Minibinder design against a DUF669 domain-containing protein

The target is a DUF669 domain-containing protein from a Blastocatellia bacterium.

Target sequence: MPVITTQSDRVLCPAGPHILKLFSVELREMDDYAKTGKTERLIWTFYTKKINPEDSNPWEVSLFTGTSYGPQKAKLTWLLDMLCPGITKKEAEGLDTEDLIGTSYKTQIKHTASQSDASKIYAEPLYLEPLQPSPFGKEARAEAEADEVDPFADP

Starting binder sequence: SYPEEMEKSREFLERLKREGYPEKIIDYLNILIMGLVDEGDEELVRKVFSGMSKEDREKIFKALDEAERKENSEMLRDLRDFLKEIEQ

Structure prediction before any mutation:
Amino acid sequence: MPVITTQSDRVLCPAGPHILKLFSVELREMDDYAKTGKTERLIWTFYTKKINPEDSNPWEVSLFTGTSYGPQKAKLTWLLDMLCPGITKKEAEGLDTEDLIGTSYKTQIKHTASQSDASKIYAEPLYLEPLQPSPFGKEARAEAEADEVDPFADP
Amino acid sequence: SYPEEMEKSREFLERLKREGYPEKIIDYLNILIMGLVDEGDEELVRKVFSGMSKEDREKIFKALDEAERKENSEMLRDLRDFLKEIEQ
């Protein structure tokens, strides 16, 4: 386990394999990248199954995304495609993120230097693999279609 | 994957620095990449790109054309295609 040299500002989730549980998704107004105005972003907060021995709490792993699904491999598109494999744009546009709270994922955490400030390092999941059936997407549609089977069919 | 494509974009911008592209052009490319890919904010990308001079837009396309051969990044190709739509 690498030693993170200055941790008074934040305690990073250790690099390597983890199980994450989605705790919250918040909408927040922030400066756009061009500094021309404000844009809305989603803040996805996950907690690890493992406990930080220093404070007896899980580690926090946060992701920021935009609010648009589908365009040009946007970060939200990448994220939702992993959380809800096979999700369509129509399903994503109707998605209530509260329905994803409490879902768990296998991941590999990497420590990445901030593009705007190389002295700042954050924990980044390289992928998120669902550990349960997703409430949206291909599997969810297949289950919904099966439930519409003729009710007069023998059990 | 997104992390792999973001690494390619970092390599791309570092290569442009080594090749002596104006810092302004590198800054524009970072804004366009992050705005389109990280935020998914097509309106911002349209606004920024359309506000650039013709000369600066040509340099953007030159850099993205080189990236198709050198970095071979789907993310950068998608950005190039999107910007071409704006020009039309």

All structures and outcomes described here are computational predictions of the binding interface, and none is an experimental measurement.

In round 1, P3S/D38A is predicted to be severely damaging. In the starting binder, P3 on helix 1 rests against target W78 and L126, while D38 on helix 2 hydrogen-bonds to target Y33 and forms a salt bridge with target K75. The edited binder cannot be placed reliably on the target, so its contacts are unknown. Losing the proline ring, the carboxylate or both could be responsible. The starting design remains the template, the best design so far on which each round builds.

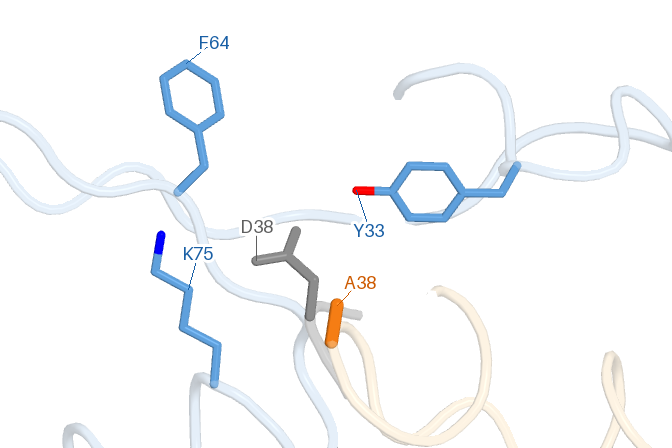
D38A beside target Y33, F64 and K75, with the old side chain in gray, the new one in orange and target residues in blue. The close-ups each come from a single predicted structure, whose polar contacts are dashed; a bond that most other predictions lack is treated as absent in the text.

Round 2 tries R10S/I31V, and the modelled interface deteriorates. Binder R10, on helix 1, lies against target Q115, which the short serine hardly reaches. On helix 2, valine keeps the contact of I31 with target A34 and adds one with target Y33. The shortening at position 10 is the more visible loss, but the two edits are not separated. Neither is kept.

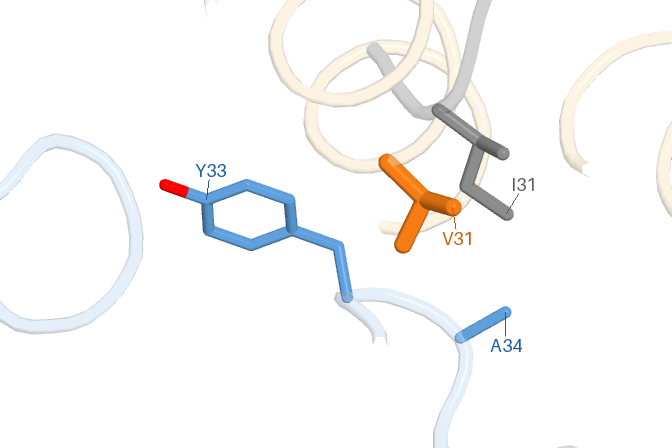
I31V with target Y33 and A34.

R10I/E39Q, in round 3, is predicted to be tolerated, with no clear gain. Isoleucine still meets target Q115, so that contact does not need a charge. At binder position 39 on helix 2, glutamine trades the salt bridge with target R41 for hydrogen bonds to R41 and the backbone of target E40. These may compensate for the lost charge pair. The template is unchanged.

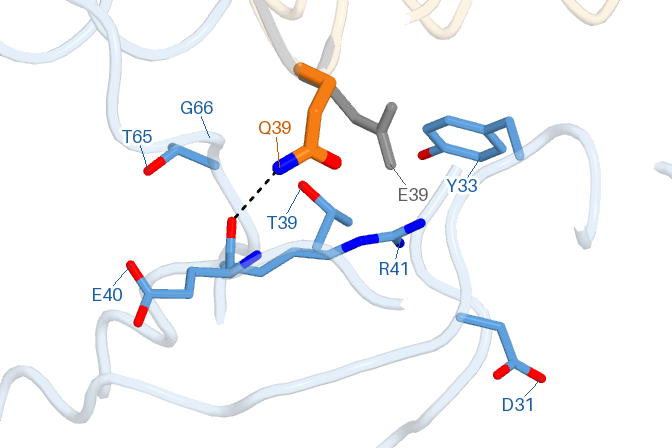
E39Q among target residues including Y33, E40 and R41.

With Y2M in round 4, the modelled interface deteriorates. Methionine occupies the same spot as tyrosine, against target K75 and W78, and binder D38 even gains a salt bridge with target R41. The contacts therefore do not explain the decline, although a flat aromatic ring may fit this helical surface better than a flexible chain. Y2 stays.

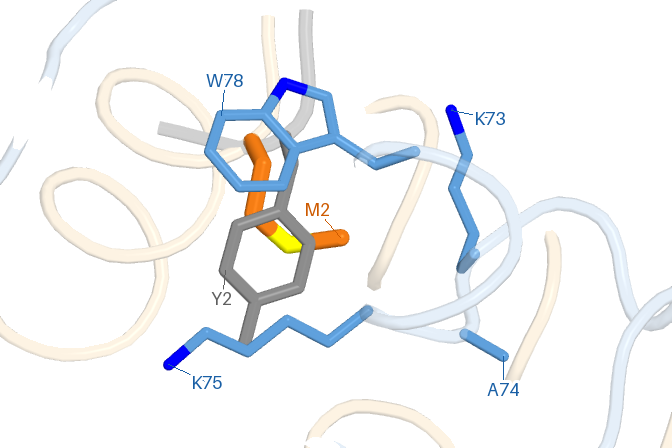
Y2M with target K73, A74, K75 and W78.

Round 5 makes L13V/E39Q, which is predicted to be advantageous. Binder position 13, on helix 1, only grazes target Q115 as either leucine or valine. Q39 loses the glutamate's salt bridge but stays against target Y33 and R41 and also reaches G66. Elsewhere, binder M34 now meets target Q115 and binder M75 meets target K73. E39Q gave no net gain alongside R10I, so L13V may help by subtly reseating the helices, though it is not tested alone. Both edits enter the template.

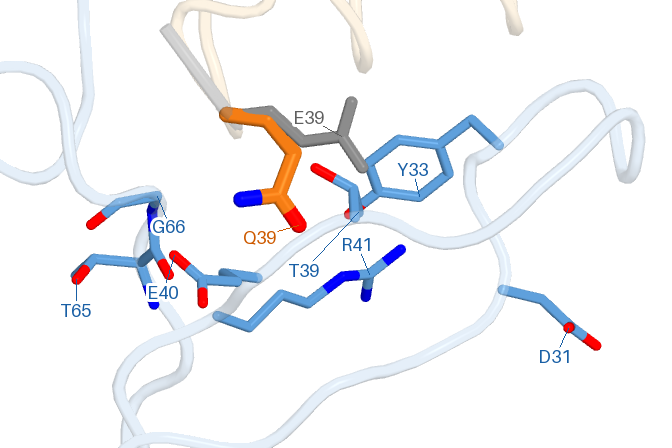
E39Q with nearby target residues, including Y33, R41 and G66.

In round 6, K47G/E74W is predicted to be damaging. Binder K47, on helix 3, has only a marginal contact with target T36, and glycine has none. Binder E74, on helix 5, forms a salt bridge with target K73, whereas tryptophan finds no stable partner. Binder V37 and M75 also lose touch with K73. The lost charge pair is a plausible cause, as is a glycine loosening its helix. Both edits are dropped.

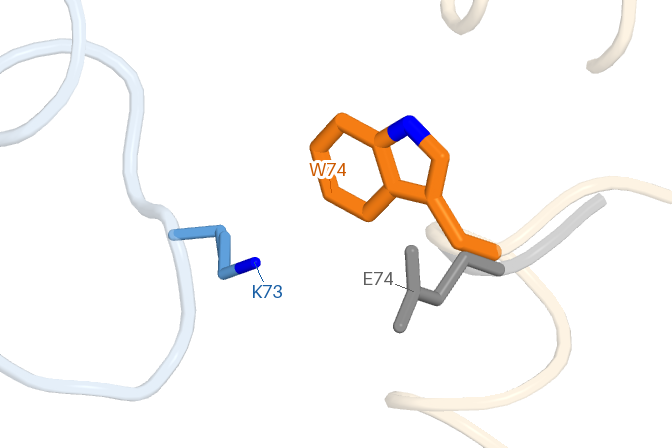
E74W with target K73.

G35E in round 7 leaves the modelled interface about as good as before. Where glycine on helix 2 only brushes target Y33, glutamate lies against it and hydrogen-bonds to the backbone of target Y33 and A34. It also brings a negative charge close to target D32, and binder contacts with target K73 and R41 are lost. Gains and costs appear to cancel, and the template keeps G35.

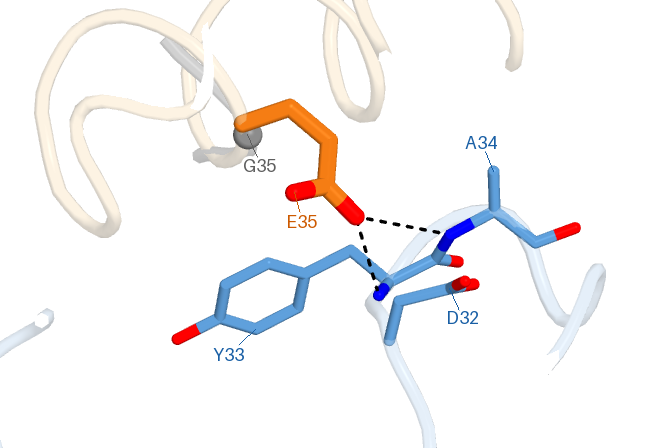
G35E with target D32, Y33 and A34.

Round 8 introduces P3H/Q39L, and the modelled interface deteriorates sharply. Histidine still touches target W78 and L126, and leucine still touches target Y33, R41 and G66. The losses lie along helix 1, where binder E7 gives up a salt bridge with target K110 and binder S9 a hydrogen bond to target Q115. The bulkier histidine may displace that helix, while leucine offers no polar group to R41. Neither edit is retained.

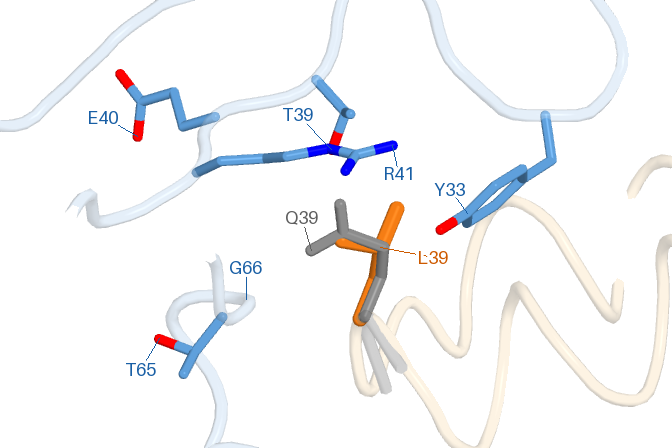
Q39L among target residues including Y33, R41 and G66.

I31L, in round 9, is predicted to be damaging. In the current template, binder I31 touches both Y33 and A34 in a target loop, but leucine reaches only A34. Binder V37 and M75 again lose target K73. The two side chains are equal in size, so shape probably matters: isoleucine, like valine in round 2, branches close to the backbone and reaches Y33. I31 stays.

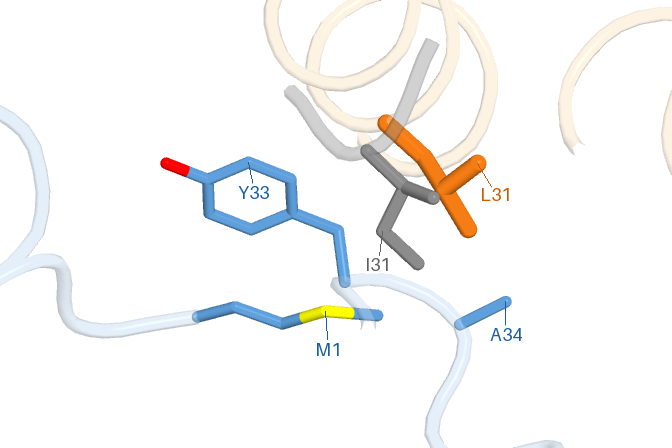
I31L with target M1, Y33 and A34.

When round 10 makes I33T, the modelled interface deteriorates. Binder I33, on helix 2, has just a glancing contact with target Q115, and threonine has no lasting one. Binder S9 and M34 also lose Q115, and binder V37 loses target K73. These wider effects suggest that the hydrophobic isoleucine supports the arrangement of the binder's helices. The edit is discarded.

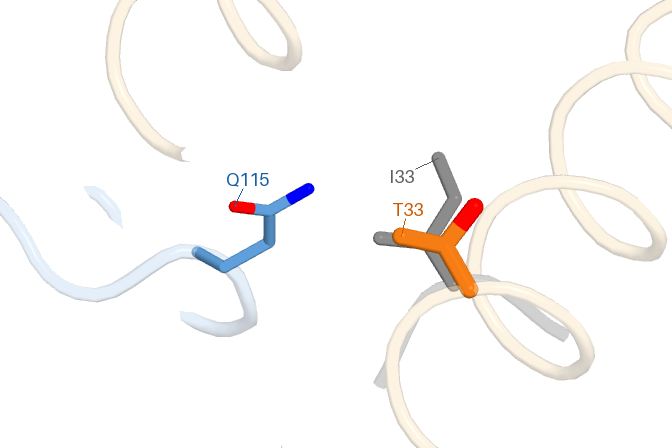
I33T with target Q115.

Round 11 tests V37Y, which is predicted to be advantageous. Like valine, tyrosine at this helix 2 position lies against target K73 and keeps a main-chain hydrogen bond with target K75. Binder Y2 and L44 gain contacts with target A74 and A34 respectively, while binder S9 loses its hydrogen bond to target Q115. The ring probably offers a broader surface to the hydrocarbon part of the lysine. Y37 joins the template.

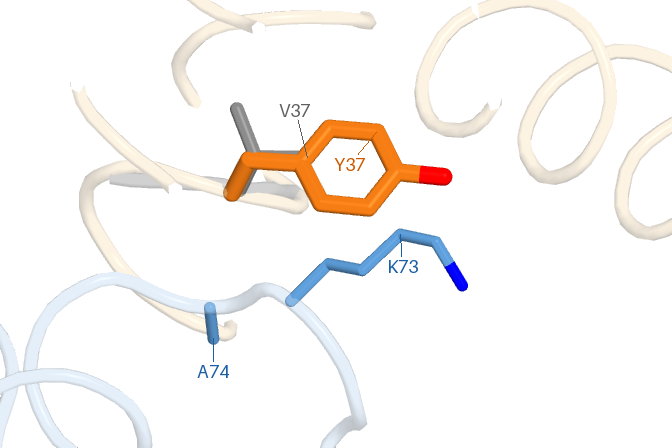
V37Y with target K73 and A74.

L44W in round 12 is predicted to be tolerated but brings no advance. Binder L44, on helix 3, touches target D32 and A34. Tryptophan keeps both, adds target Y33 and hydrogen-bonds to D32. However, binder I31 loses Y33 and binder Q39 no longer lies against target R41, so the large ring may mostly redistribute contacts. The template keeps leucine.

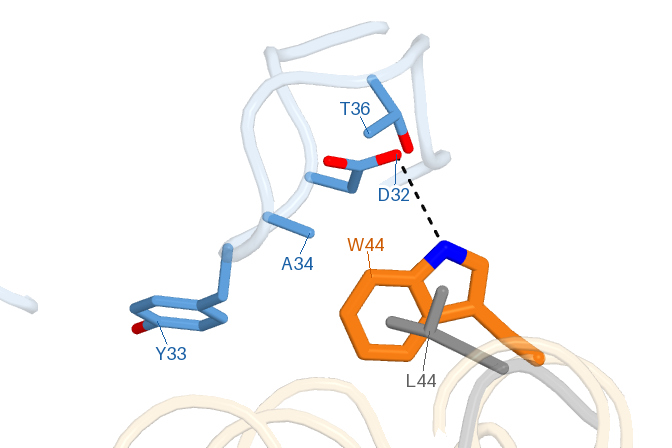
L44W with target D32, Y33, A34 and T36.

In round 13, P3G/E74P is predicted to be strongly damaging. Glycine has no side chain to replace the proline ring against target W78 and L126, and neighboring binder Y2 loses target A74. Binder E74 makes little contact with target K73 in this template, and proline makes none, though it could distort helix 5. The vacated hydrophobic patch is a likely contributor. Both edits are set aside.

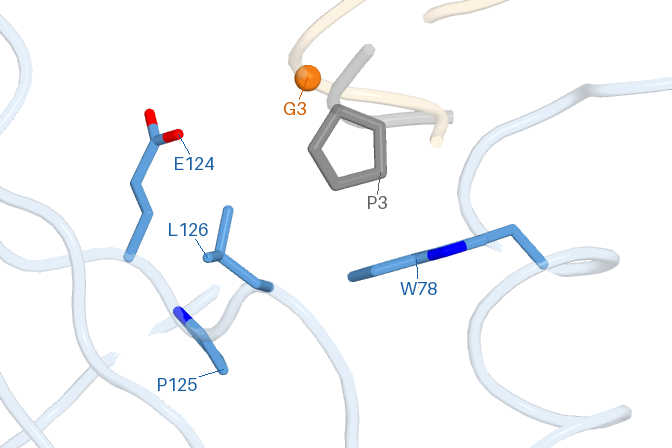
P3G with target W78, E124, P125 and L126.

The modelled interface deteriorates with N30S/Q39K in round 14. Binder N30, on helix 2, hydrogen-bonds to target Q115, a link the shorter serine does not keep. Lysine at binder position 39 gains a hydrogen bond to target T39 but places a positive side chain beside target R41. Binder D38 also loses a main-chain hydrogen bond with target G66, and binder L44 leaves target D32 and A34. Either edit could be responsible, and neither is kept.

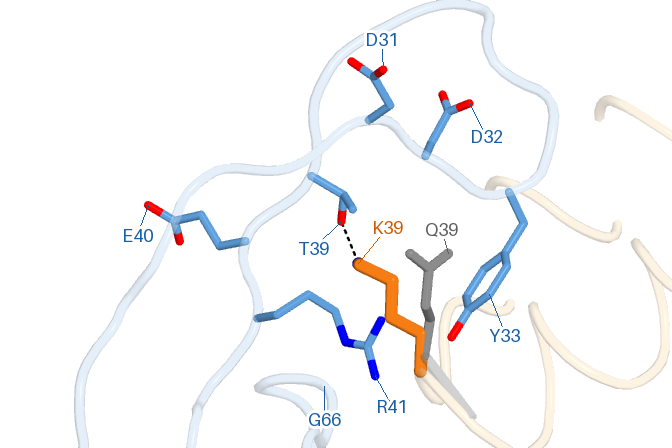
Q39K among target residues including Y33, T39 and R41.

Round 15 combines D27E/G35E, and the modelled interface improves. Binder position 27, on helix 2, has no persistent target contact before or after. E35 again hydrogen-bonds to the backbone of target Y33 and A34, despite the nearby negative charge of target D32. Binder Q39 gives up Y33 but gains hydrogen bonds to target T39, R41 and the E40 backbone, while binder L44 loses A34. G35E alone was neutral before Y37 was present, so the benefit may depend on that tyrosine, on D27E or on both. The pair is carried into the template.

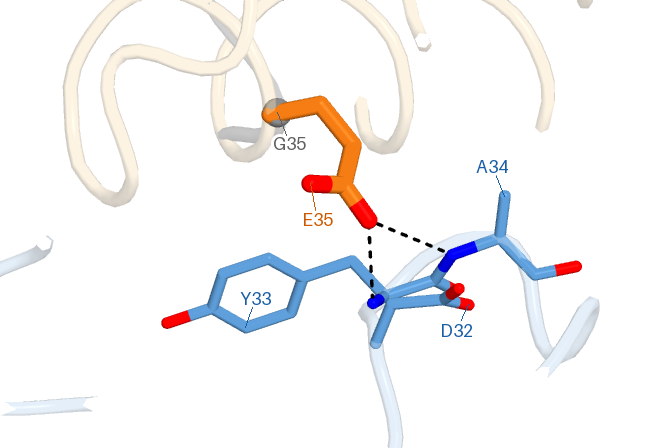
G35E beside target D32, Y33 and A34.

P3D/E7R, in round 16, is predicted to be highly damaging. Aspartate gives up the proline's contacts with target W78 and L126 and sits near the like charge of target E124. Arginine at binder position 7 loses the salt bridge with target K110, and binder R10 now lies close to that positive lysine. Both edits plausibly spoil the charge match along helix 1, and the template stands.

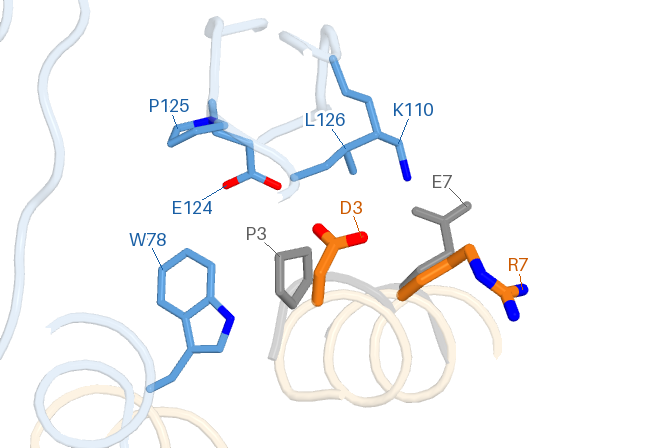
P3D and E7R with target W78, K110, E124, P125 and L126.

The best design carries L13V/D27E/G35E/V37Y/E39Q. Its interface is modelled with confidence and is predicted to be far better than the starting one.

Final binder sequence: SYPEEMEKSREFVERLKREGYPEKIIEYLNILIMELYDQGDEELVRKVFSGMSKEDREKIFKALDEAERKENSEMLRDLRDFLKEIEQ

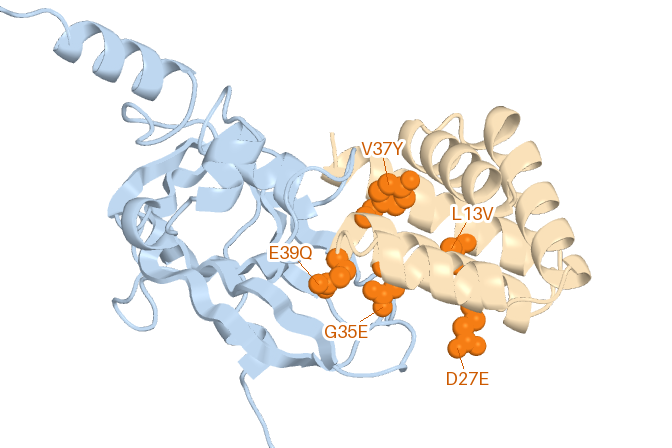
The final complex, with the target in pale blue, the binder in pale orange and side chains that differ from the start as orange spheres.

On binder helix 1, the predictions favor an aromatic residue at position 2 against target K75 and W78, proline at 3 against target W78 and L126, and an acid at 7 facing target K110. Every design lacking P3 fares far worse, although each also carries a second edit. Position 10 appears to need enough bulk to reach target Q115.

On helix 2, they favor N30 for its hydrogen bond to Q115, isoleucine at 31 and 33, and tyrosine at 37 against target K73. D38 links target Y33, R41 and K75, and a neutral, polar glutamine at 39 bonds to the target strand around R41. Glutamate at 35 can engage the backbone of the target's Y33 loop, with a benefit that depends on context. On helix 3, leucine at 44 is sufficient.

The predictions argue against a negative charge at binder position 3, a positive one at 7 or 39, leucine at 31 or 39, and glycine or proline substitutions within helices, though most of this evidence comes from paired edits. Residues at the margin, such as I33, also deserve caution, since editing them can shift modelled contacts elsewhere on the target.